# Designing a nanobody against a DUF488 family protein

Target, a DUF488 family protein from Bacillota: MDLRIGRVYRDEPAPPGAYRVLVDRLWPRGIRKEDAPWDAWWKDLTPSDALRRWYHQDPEGRWDGFRRRYREELDALGDEVTAPALAACRRYGTVVLLTAARNPDRSHVPVLRQWLIERLGEAAGA

Starting nanobody, numbered sequentially along the chain: QVQLQESGGGLVQPGGSLRLSCAASGLTGTIDSMSWYRQAPGKERELVATTIGIRGRTQYADSVKGRFTISRDNAKNTVSLQMNSLKPEDTAVYYCNLFIIEGSLARDYWGQGTQVTVSS

Co-folded model of the target and the binder:
Amino acid sequence: MDLRIGRVYRDEPAPPGAYRVLVDRLWPRGIRKEDAPWDAWWKDLTPSDALRRWYHQDPEGRWDGFRRRYREELDALGDEVTAPALAACRRYGTVVLLTAARNPDRSHVPVLRQWLIERLGEAAGA
Amino acid sequence: QVQLQESGGGLVQPGGSLRLSCAASGLTGTIDSMSWYRQAPGKERELVATTIGIRGRTQYADSVKGRFTISRDNAKNTVSLQMNSLKPEDTAVYYCNLFIIEGSLARDYWGQGTQVTVSS
């Protein structure tokens, strides 16, 4: 399983058949619908509007809390929301998680990536 | 139940062309991708070309880029593979594949395969 993190504004290299997904809650600025570089939009796996607003009131002080609370949101999602994303991960083998964030490694996306790894490992263990 | 009907294989000389077609029926969900795979004797099945996601983004194996073209007709649930400038190494059984997402379930469906032989 190969889960990569990339920016929507870059040409992210990946093997043929890799699956590209937008993992931002908002449509990235400057990207027209016909030019979107992703195959699917996992909007419901992103941090809630309330969590994002809470975090942005004090980003330096709330980063650890943001990551913890986002993980809690992911854990609370039902199978009807999560199962399609997990199935795509298993089917395509390489998935590129795309974000408009300037620094993807300091965004919500690493939390999502780790959560997906754990859920895919649990299914493999069963 | 989902059924796939493949056609268009055959024997062709090097440099020739073939067009494969695959029509799907009995669909009960959303097709996420339609693809062509191939398997030569003694080798593992490999992806040749795919149309991915709701926008139908195409990708190709490096060995076929510029020679093969995949196309998709969503109204007829049909995927085709135009194969030009065929080479002996393109000899294989070609399989149509659909990946379908239906609620919390996801499944691959495979055709029975069609033989392509490139020989002088």
């Amino acid at each position: 399983m190969d889960l990569r993190i990339g920016r929507v504004y870059r040409d992210e290299p990946a093997p043929p058949g890799a699956y590209r997904v937008l993992v931002d809650r908002l449509w990235p600025r400057g990207i027209r619908k016909e030019d979107a570089p992703w195959d699917a939009w996992w909007k419901d796996l992103t941090p809630s509007d309330a969590l994002r607003r809470w975090y942005h009131q004090d980003p330096e002080g709330r980063w650890d809390g943001f990551r913890r609370r986002y993980r809690e949101e992911l854990d609370a999602l039902g199978d009807e929301v999560t199962a399609p994303a997990l199935a795509a991960c298993r089917r395509y083998g390489t998935v590129v998680l795309l974000t408009a964030a300037r620094n993807p490694d300091r965004s919500h996306v690493p939390v999502l990536r780790q959560w997906l790894i754990e859920r895919l490992g649990e299914a493999a263990g069963a | 139940q989902v059924q796939l009907q493949e056609s268009g294989g055959g024997l062709v000389q090097p440099g020739g062309s073939l067009r494969l077609s695959c029509a799907a029926s009995g669909l009960t969900g959303t097709i996420d991708s339609m693809s062509w795979y191939r398997q030569a004797p003694g080798k593992e099945r490999e992806l040749v070309a795919t149309t991915i996601g709701i926008r139908g983004r195409t990708q190709y194996a490096d060995s076929v880029k510029g020679r093969f073209t995949i196309s998709r007709d969503n109204a007829k649930n049909t995927v085709s593979l135009q194969m030009n400038s065929l080479k002996p190494e393109d000899t294989a059984v070609y399989y149509c594949n659909l990946f379908i997402i239906e609620g919390s379930l996801a499944r691959d469906y495979w055709g029975q395969g069609t033989q392509v032989t490139v020989s002088s």

All structures and binding outcomes described here are computational predictions and have not been measured experimentally.

## Trial 1

Tryptophan in place of Ile54, in the binder's CDR2, is expected to raise affinity for the target. Isoleucine only grazes the target's Asp39. Tryptophan packs against target Trp27, Lys33, Ala36 and Asp39 and hydrogen-bonds to the backbone of Trp38, while its own backbone bonds to that of Asp39. The broad ring probably fills space that isoleucine leaves empty. This variant becomes the incumbent, the best design so far.

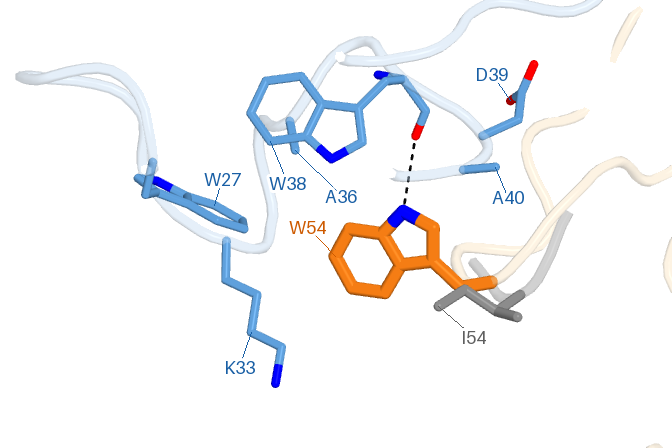
Tryptophan (orange) in place of Ile54 (gray), with target residues (blue) including Trp27, Lys33, Trp38 and Asp39. Only one of the repeated predictions is pictured each time, with dashes for its possible hydrogen bonds; some don't hold up in repeat predictions, and the text doesn't count them.

## Trial 2

With aspartate in place of Ser33 (CDR1) and leucine in place of Asp108 (CDR3), the binder is predicted to bind far less tightly than the incumbent. Ser33 hydrogen-bonds to target Tyr92, and Asp108 forms a salt bridge with target Arg91, which leucine cannot do. The variant has no reliable modelled position on the target, and either replacement could be responsible. Neither is kept.

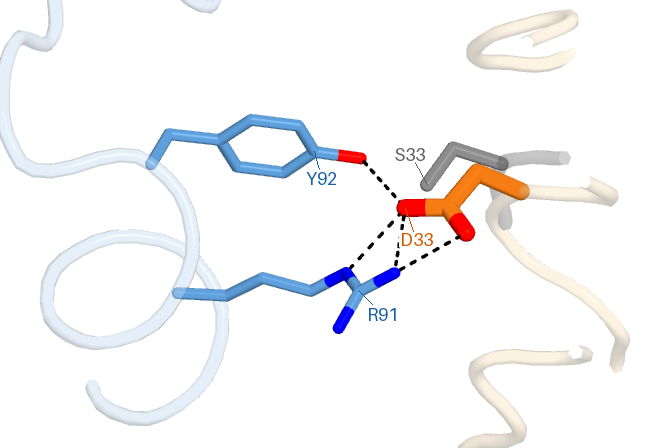
Aspartate in place of Ser33, with target Arg91 and Tyr92.

## Trial 3

The variant with glutamate in place of Asp32 (CDR1) and aspartate in place of Ala106 (CDR3) appears in the model to bind much less strongly. Asp32 hydrogen-bonds to target Tyr19 and Tyr92, whereas the longer glutamate bonds only to Tyr19. The binder's Ser33 and Phe99 also lose contacts with Tyr92. Asp106 gains a salt bridge to target Arg90, but this apparently cannot offset the disturbance around the tyrosine. Both replacements are dropped.

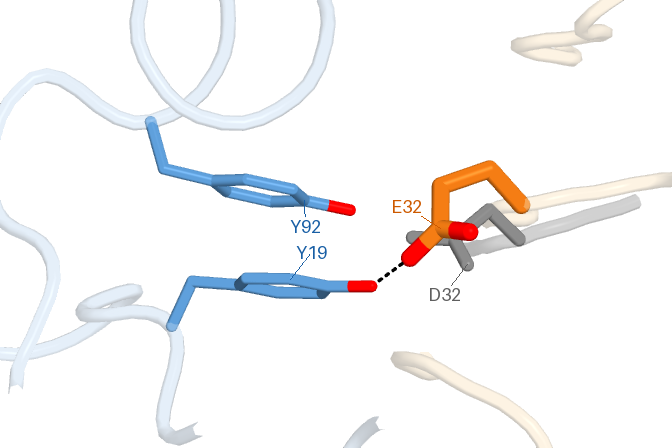
Glutamate in place of Asp32, with target Tyr19 and Tyr92.

## Trial 4

Phenylalanine in place of Gln59 (CDR2) is expected to leave affinity about the same. The ring packs on target Pro16 and Gly17, which glutamine only brushes, and the binder's Arg57 gains a hydrogen bond to the Pro16 backbone. Aromatic rings often sit well against proline, but these contacts bring no clear benefit here, and the incumbent stands.

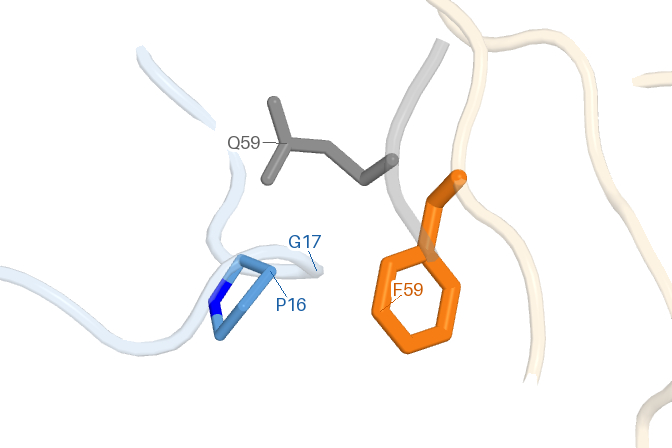
Phenylalanine in place of Gln59, with target Pro16 and Gly17.

## Trial 5

With isoleucine in place of Gly103 (CDR3), the binder is predicted to bind as tightly as the incumbent. Glycine lies at the fringe of target Pro84, and isoleucine makes only glancing contact with Glu80 and Pro84. The added side chain probably buries too little surface to matter, and it is not kept.

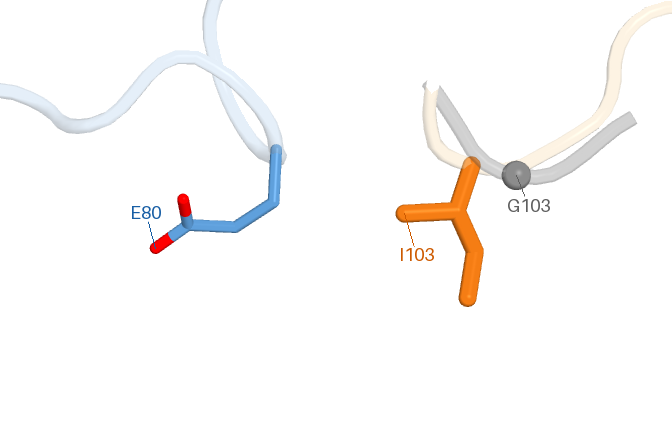
Isoleucine in place of Gly103, with target Glu80.

## Trial 6

The variant with phenylalanine in place of Trp54 and leucine in place of Arg55, both in CDR2, appears in the model to bind about as strongly as the incumbent. Phe54 packs on target Lys33, Trp38 and Asp39 and keeps the backbone bond to Asp39, but loses the packing on Trp27 and Ala36 and the bond to Trp38. Leu55 packs on target Glu34 and Ala36, where arginine hydrogen-bonds to the backbone. Nonpolar packing may make up for the lost bonds. The incumbent remains.

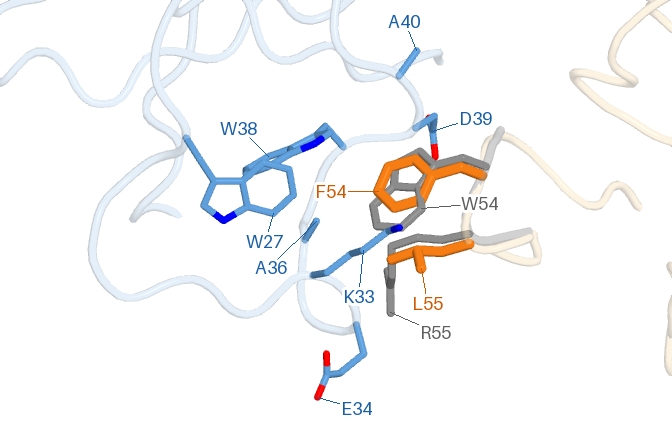
Phenylalanine in place of Trp54 and leucine in place of Arg55, with target residues including Trp27, Glu34, Ala36 and Asp39.

## Trial 7

Phenylalanine in place of Asp32, together with tyrosine in place of Gly53 (CDR2), is expected to lower affinity sharply. No dependable complex emerges. Phenylalanine cannot make aspartate's hydrogen bonds to target Tyr19 and Tyr92, and a tyrosine may crowd the spot where Gly53 just meets target Asp39. This trial cannot separate the two effects, and both replacements are discarded.

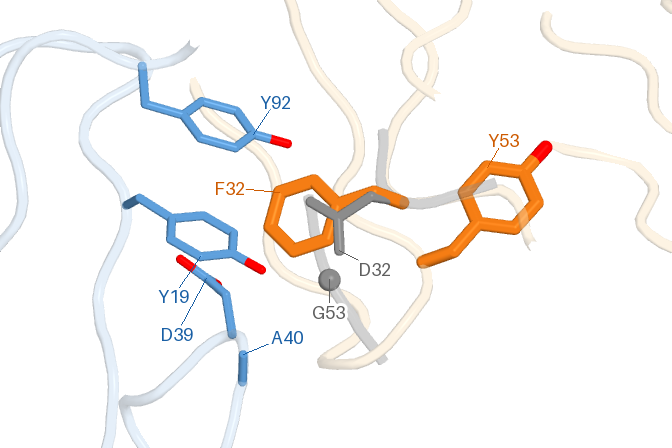
Phenylalanine in place of Asp32 and tyrosine in place of Gly53, laid onto the incumbent's pose, with target Tyr19, Asp39 and Tyr92.

## Trial 8

With proline in place of Ile52 (CDR2) and alanine in place of Asn97 (at the base of CDR3), the binder is predicted to bind far less tightly. Ile52 packs among target Gly17, Tyr19, Asp39 and Tyr92, and Asn97 hydrogen-bonds to target Arg91. Proline could distort the backbone, while alanine removes the bonding group. The variant's placement is too uncertain to show which matters, and the incumbent stays.

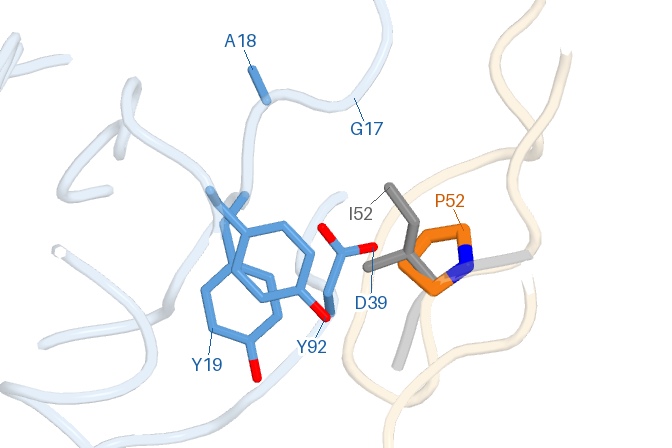
Proline in place of Ile52, laid onto the incumbent's pose, with target residues including Tyr19, Asp39 and Tyr92.

## Trial 9

The variant with arginine in place of Leu105 (CDR3) appears in the model to bind about as strongly as the incumbent. Neither side chain makes steady contact with the target, which probably explains why so large a chemical change is tolerated. The neighbouring Ser104 gains packing on target Glu80, to no clear effect. The replacement is not kept.

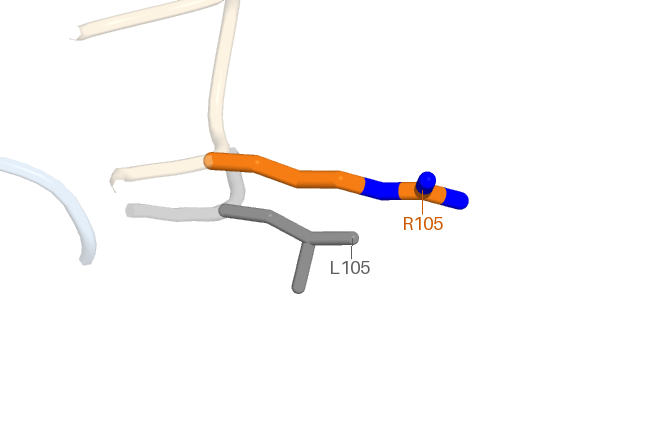
Arginine in place of Leu105, with no target residue near enough to be drawn.

## Trial 10

Isoleucine in place of Gly103, combined with glycine in place of Ser104, is expected to raise affinity. The contacts do not explain the gain: Ile103 only skims target Glu80, and Gly104 skims Asp79, Glu80 and Ala83. Isoleucine alone made no difference in trial 5, so the benefit presumably comes from the glycine or from the pairing, perhaps through a change in the backbone shapes open to CDR3. Both replacements join Trp54 in the new incumbent.

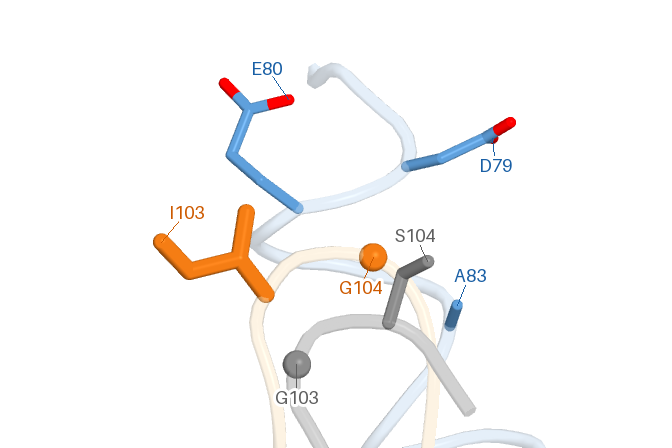
Isoleucine in place of Gly103 and glycine in place of Ser104, with target Asp79, Glu80 and Ala83.

## Trial 11

With tryptophan in place of Ile52 and proline in place of Ala106, the binder is predicted to bind much less tightly. Trp52 keeps isoleucine's packing partners, adds target Gly17 and hydrogen-bonds to target Asp39. Position 106 shifts from target Pro84 to Ala83 and Ala87.

Although some new bonds form elsewhere, the binder's Arg57 and Gln59 lose their bonds to the target backbone at Ala18 and Gly17, and Phe99 loses its packing on target Ala88. The bulky ring or the rigid proline may be displacing the binder, so local gains can mislead. Neither is kept.

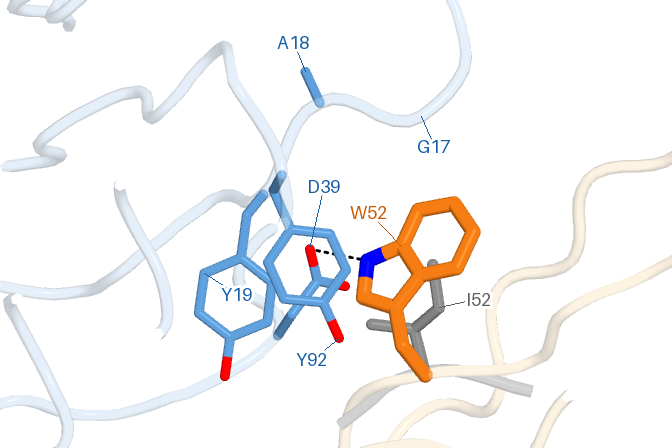
Tryptophan in place of Ile52, with target Gly17, Ala18, Tyr19, Asp39 and Tyr92.

## Trial 12

The variant with phenylalanine in place of Gln59 and arginine in place of Leu105 appears in the model to bind more strongly than the incumbent. Phe59 trades glutamine's hydrogen bond to the target's Gly17 backbone for packing on that residue, still rests on Pro16, and again the binder's Arg57 bonds to the Pro16 backbone. Arg105, like leucine, only brushes target Ala83 and Pro84.

Each replacement was neutral alone in trials 4 and 9, so the gain may depend on their combination or on the altered CDR3. Both are carried forward.

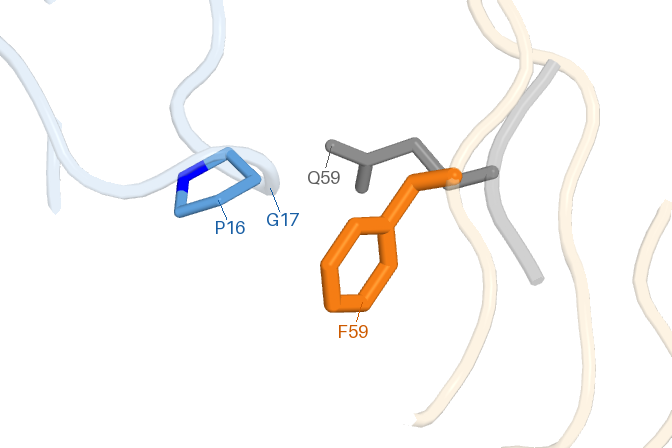
Phenylalanine in place of Gln59, with target Pro16 and Gly17.

## Trial 13

Phenylalanine in place of Arg55, along with histidine in place of Ile103, is expected to lower affinity greatly. The model finds no convincing way to seat this variant. In the incumbent, Arg55 hydrogen-bonds to the target backbone at Ala36 and Trp38 and packs on Ala36 and Pro37, whereas Ile103 is peripheral. Position 55 is therefore the likelier cause, though it is not isolated here. Both replacements are dropped.

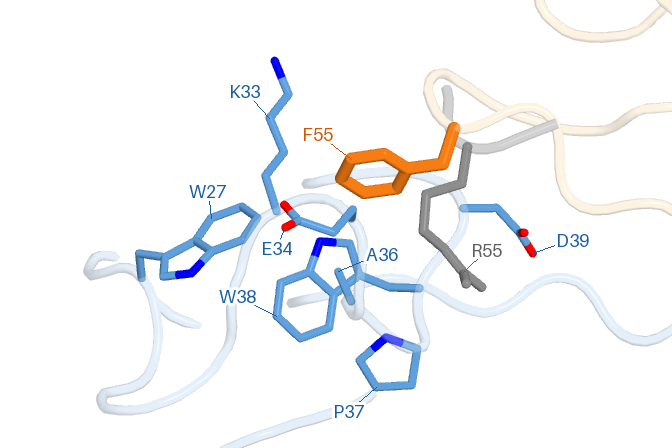
Phenylalanine in place of Arg55, with target residues including Ala36, Pro37 and Trp38.

## Trial 14

With tyrosine in place of Arg55, the binder is predicted to bind far less tightly. Tyr55 loses arginine's hydrogen bonds and packs on target Trp27, Lys33 and Ala36, the surface used by the binder's Trp54. Trp54 in turn loses its contacts with target Ala36 and Trp38. Because leucine was tolerated beside Phe54 in trial 6, competition between neighbouring rings seems a better explanation than loss of charge alone. Arg55 stays.

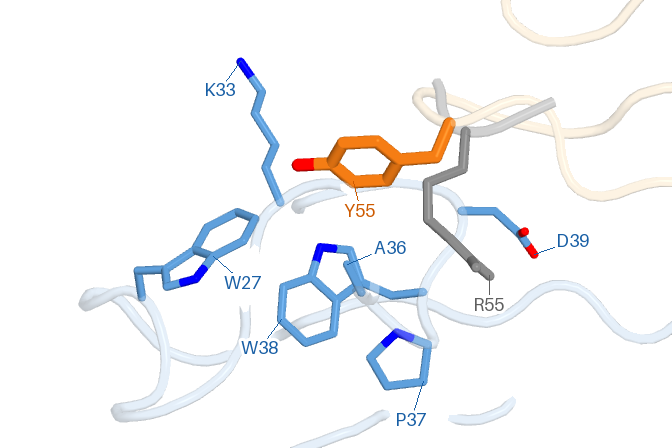
Tyrosine in place of Arg55, with target residues including Trp27, Lys33, Ala36 and Trp38.

## Trial 15

The variant with phenylalanine in place of Asp32 appears in the model to bind much less strongly. As in trial 7, no trustworthy complex forms, and this replacement now proves sufficient for that prediction. Together with the glutamate result in trial 3, this suggests that target Tyr19 and Tyr92 need a short hydrogen-bond acceptor between them. Asp32 is retained.

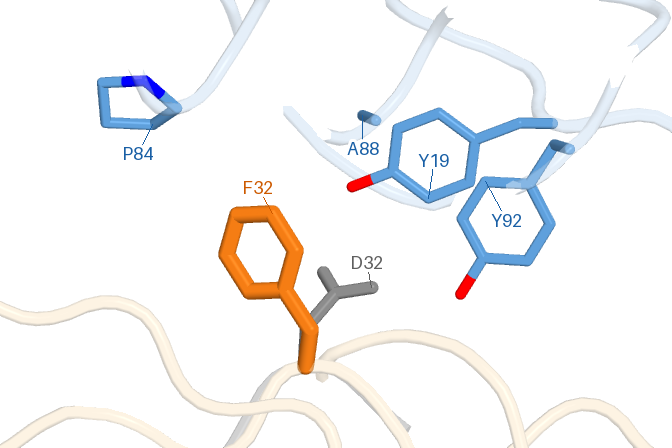
Phenylalanine in place of Asp32, with target Tyr19, Pro84, Ala88 and Tyr92.

## Trial 16

Asparagine in place of Arg105 is expected to leave affinity essentially intact. Both side chains make only marginal contact with target Ala83 and Pro84, suggesting that the gain in trial 12 does not require a positive charge here. The incumbent is unchanged.

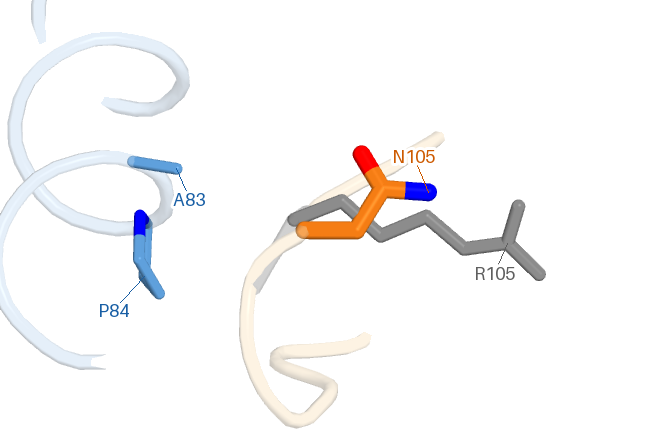
Asparagine in place of Arg105, with target Ala83 and Pro84.

## The resulting design

The best design is the variant from trial 12, which differs from the start by Trp54, Phe59, Ile103, Gly104 and Arg105. Its interface is modelled with confidence, and it is predicted to bind far more strongly than the starting nanobody.

Final sequence: QVQLQESGGGLVQPGGSLRLSCAASGLTGTIDSMSWYRQAPGKERELVATTIGWRGRTFYADSVKGRFTISRDNAKNTVSLQMNSLKPEDTAVYYCNLFIIEIGRARDYWGQGTQVTVSS

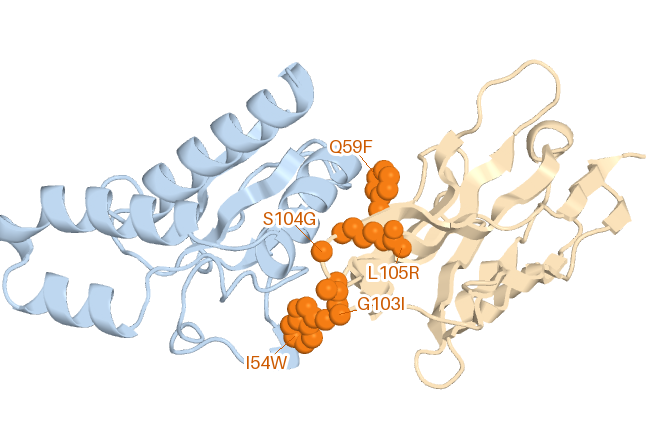
The whole final complex, with the target pale blue, the binder pale orange and the side chains that differ from the start as orange spheres.

## What this target wants from a binder

Around target Tyr19, Arg91 and Tyr92, the predictions favor the original binder residues. Asp32 and Ser33 supply short hydrogen-bonding side chains, Ile52 and Phe99 supply packing, and Asn97 and Asp108 engage Arg91. Among these, only Asp32 was changed on its own, so the case for it is firmest.

Along the target's Lys33 to Asp39 stretch, they favor an aromatic residue at binder position 54, with tryptophan best supported, next to a non-aromatic one such as arginine at 55. Arg57 forms a salt bridge with target Asp39, and a ring at 59 suits target Pro16, although its benefit appears only in combination. The edge of CDR3 is more permissive: Ile103 with Gly104 is favored, and position 105 accepts varied side chains.

The predictions argue against phenylalanine at 32 and against an aromatic ring at 55 beside Trp54. With less certainty, because these replacements came in pairs, they also disfavor lengthening Asp32, putting proline or tryptophan at 52, and removing the polar partners of target Arg91.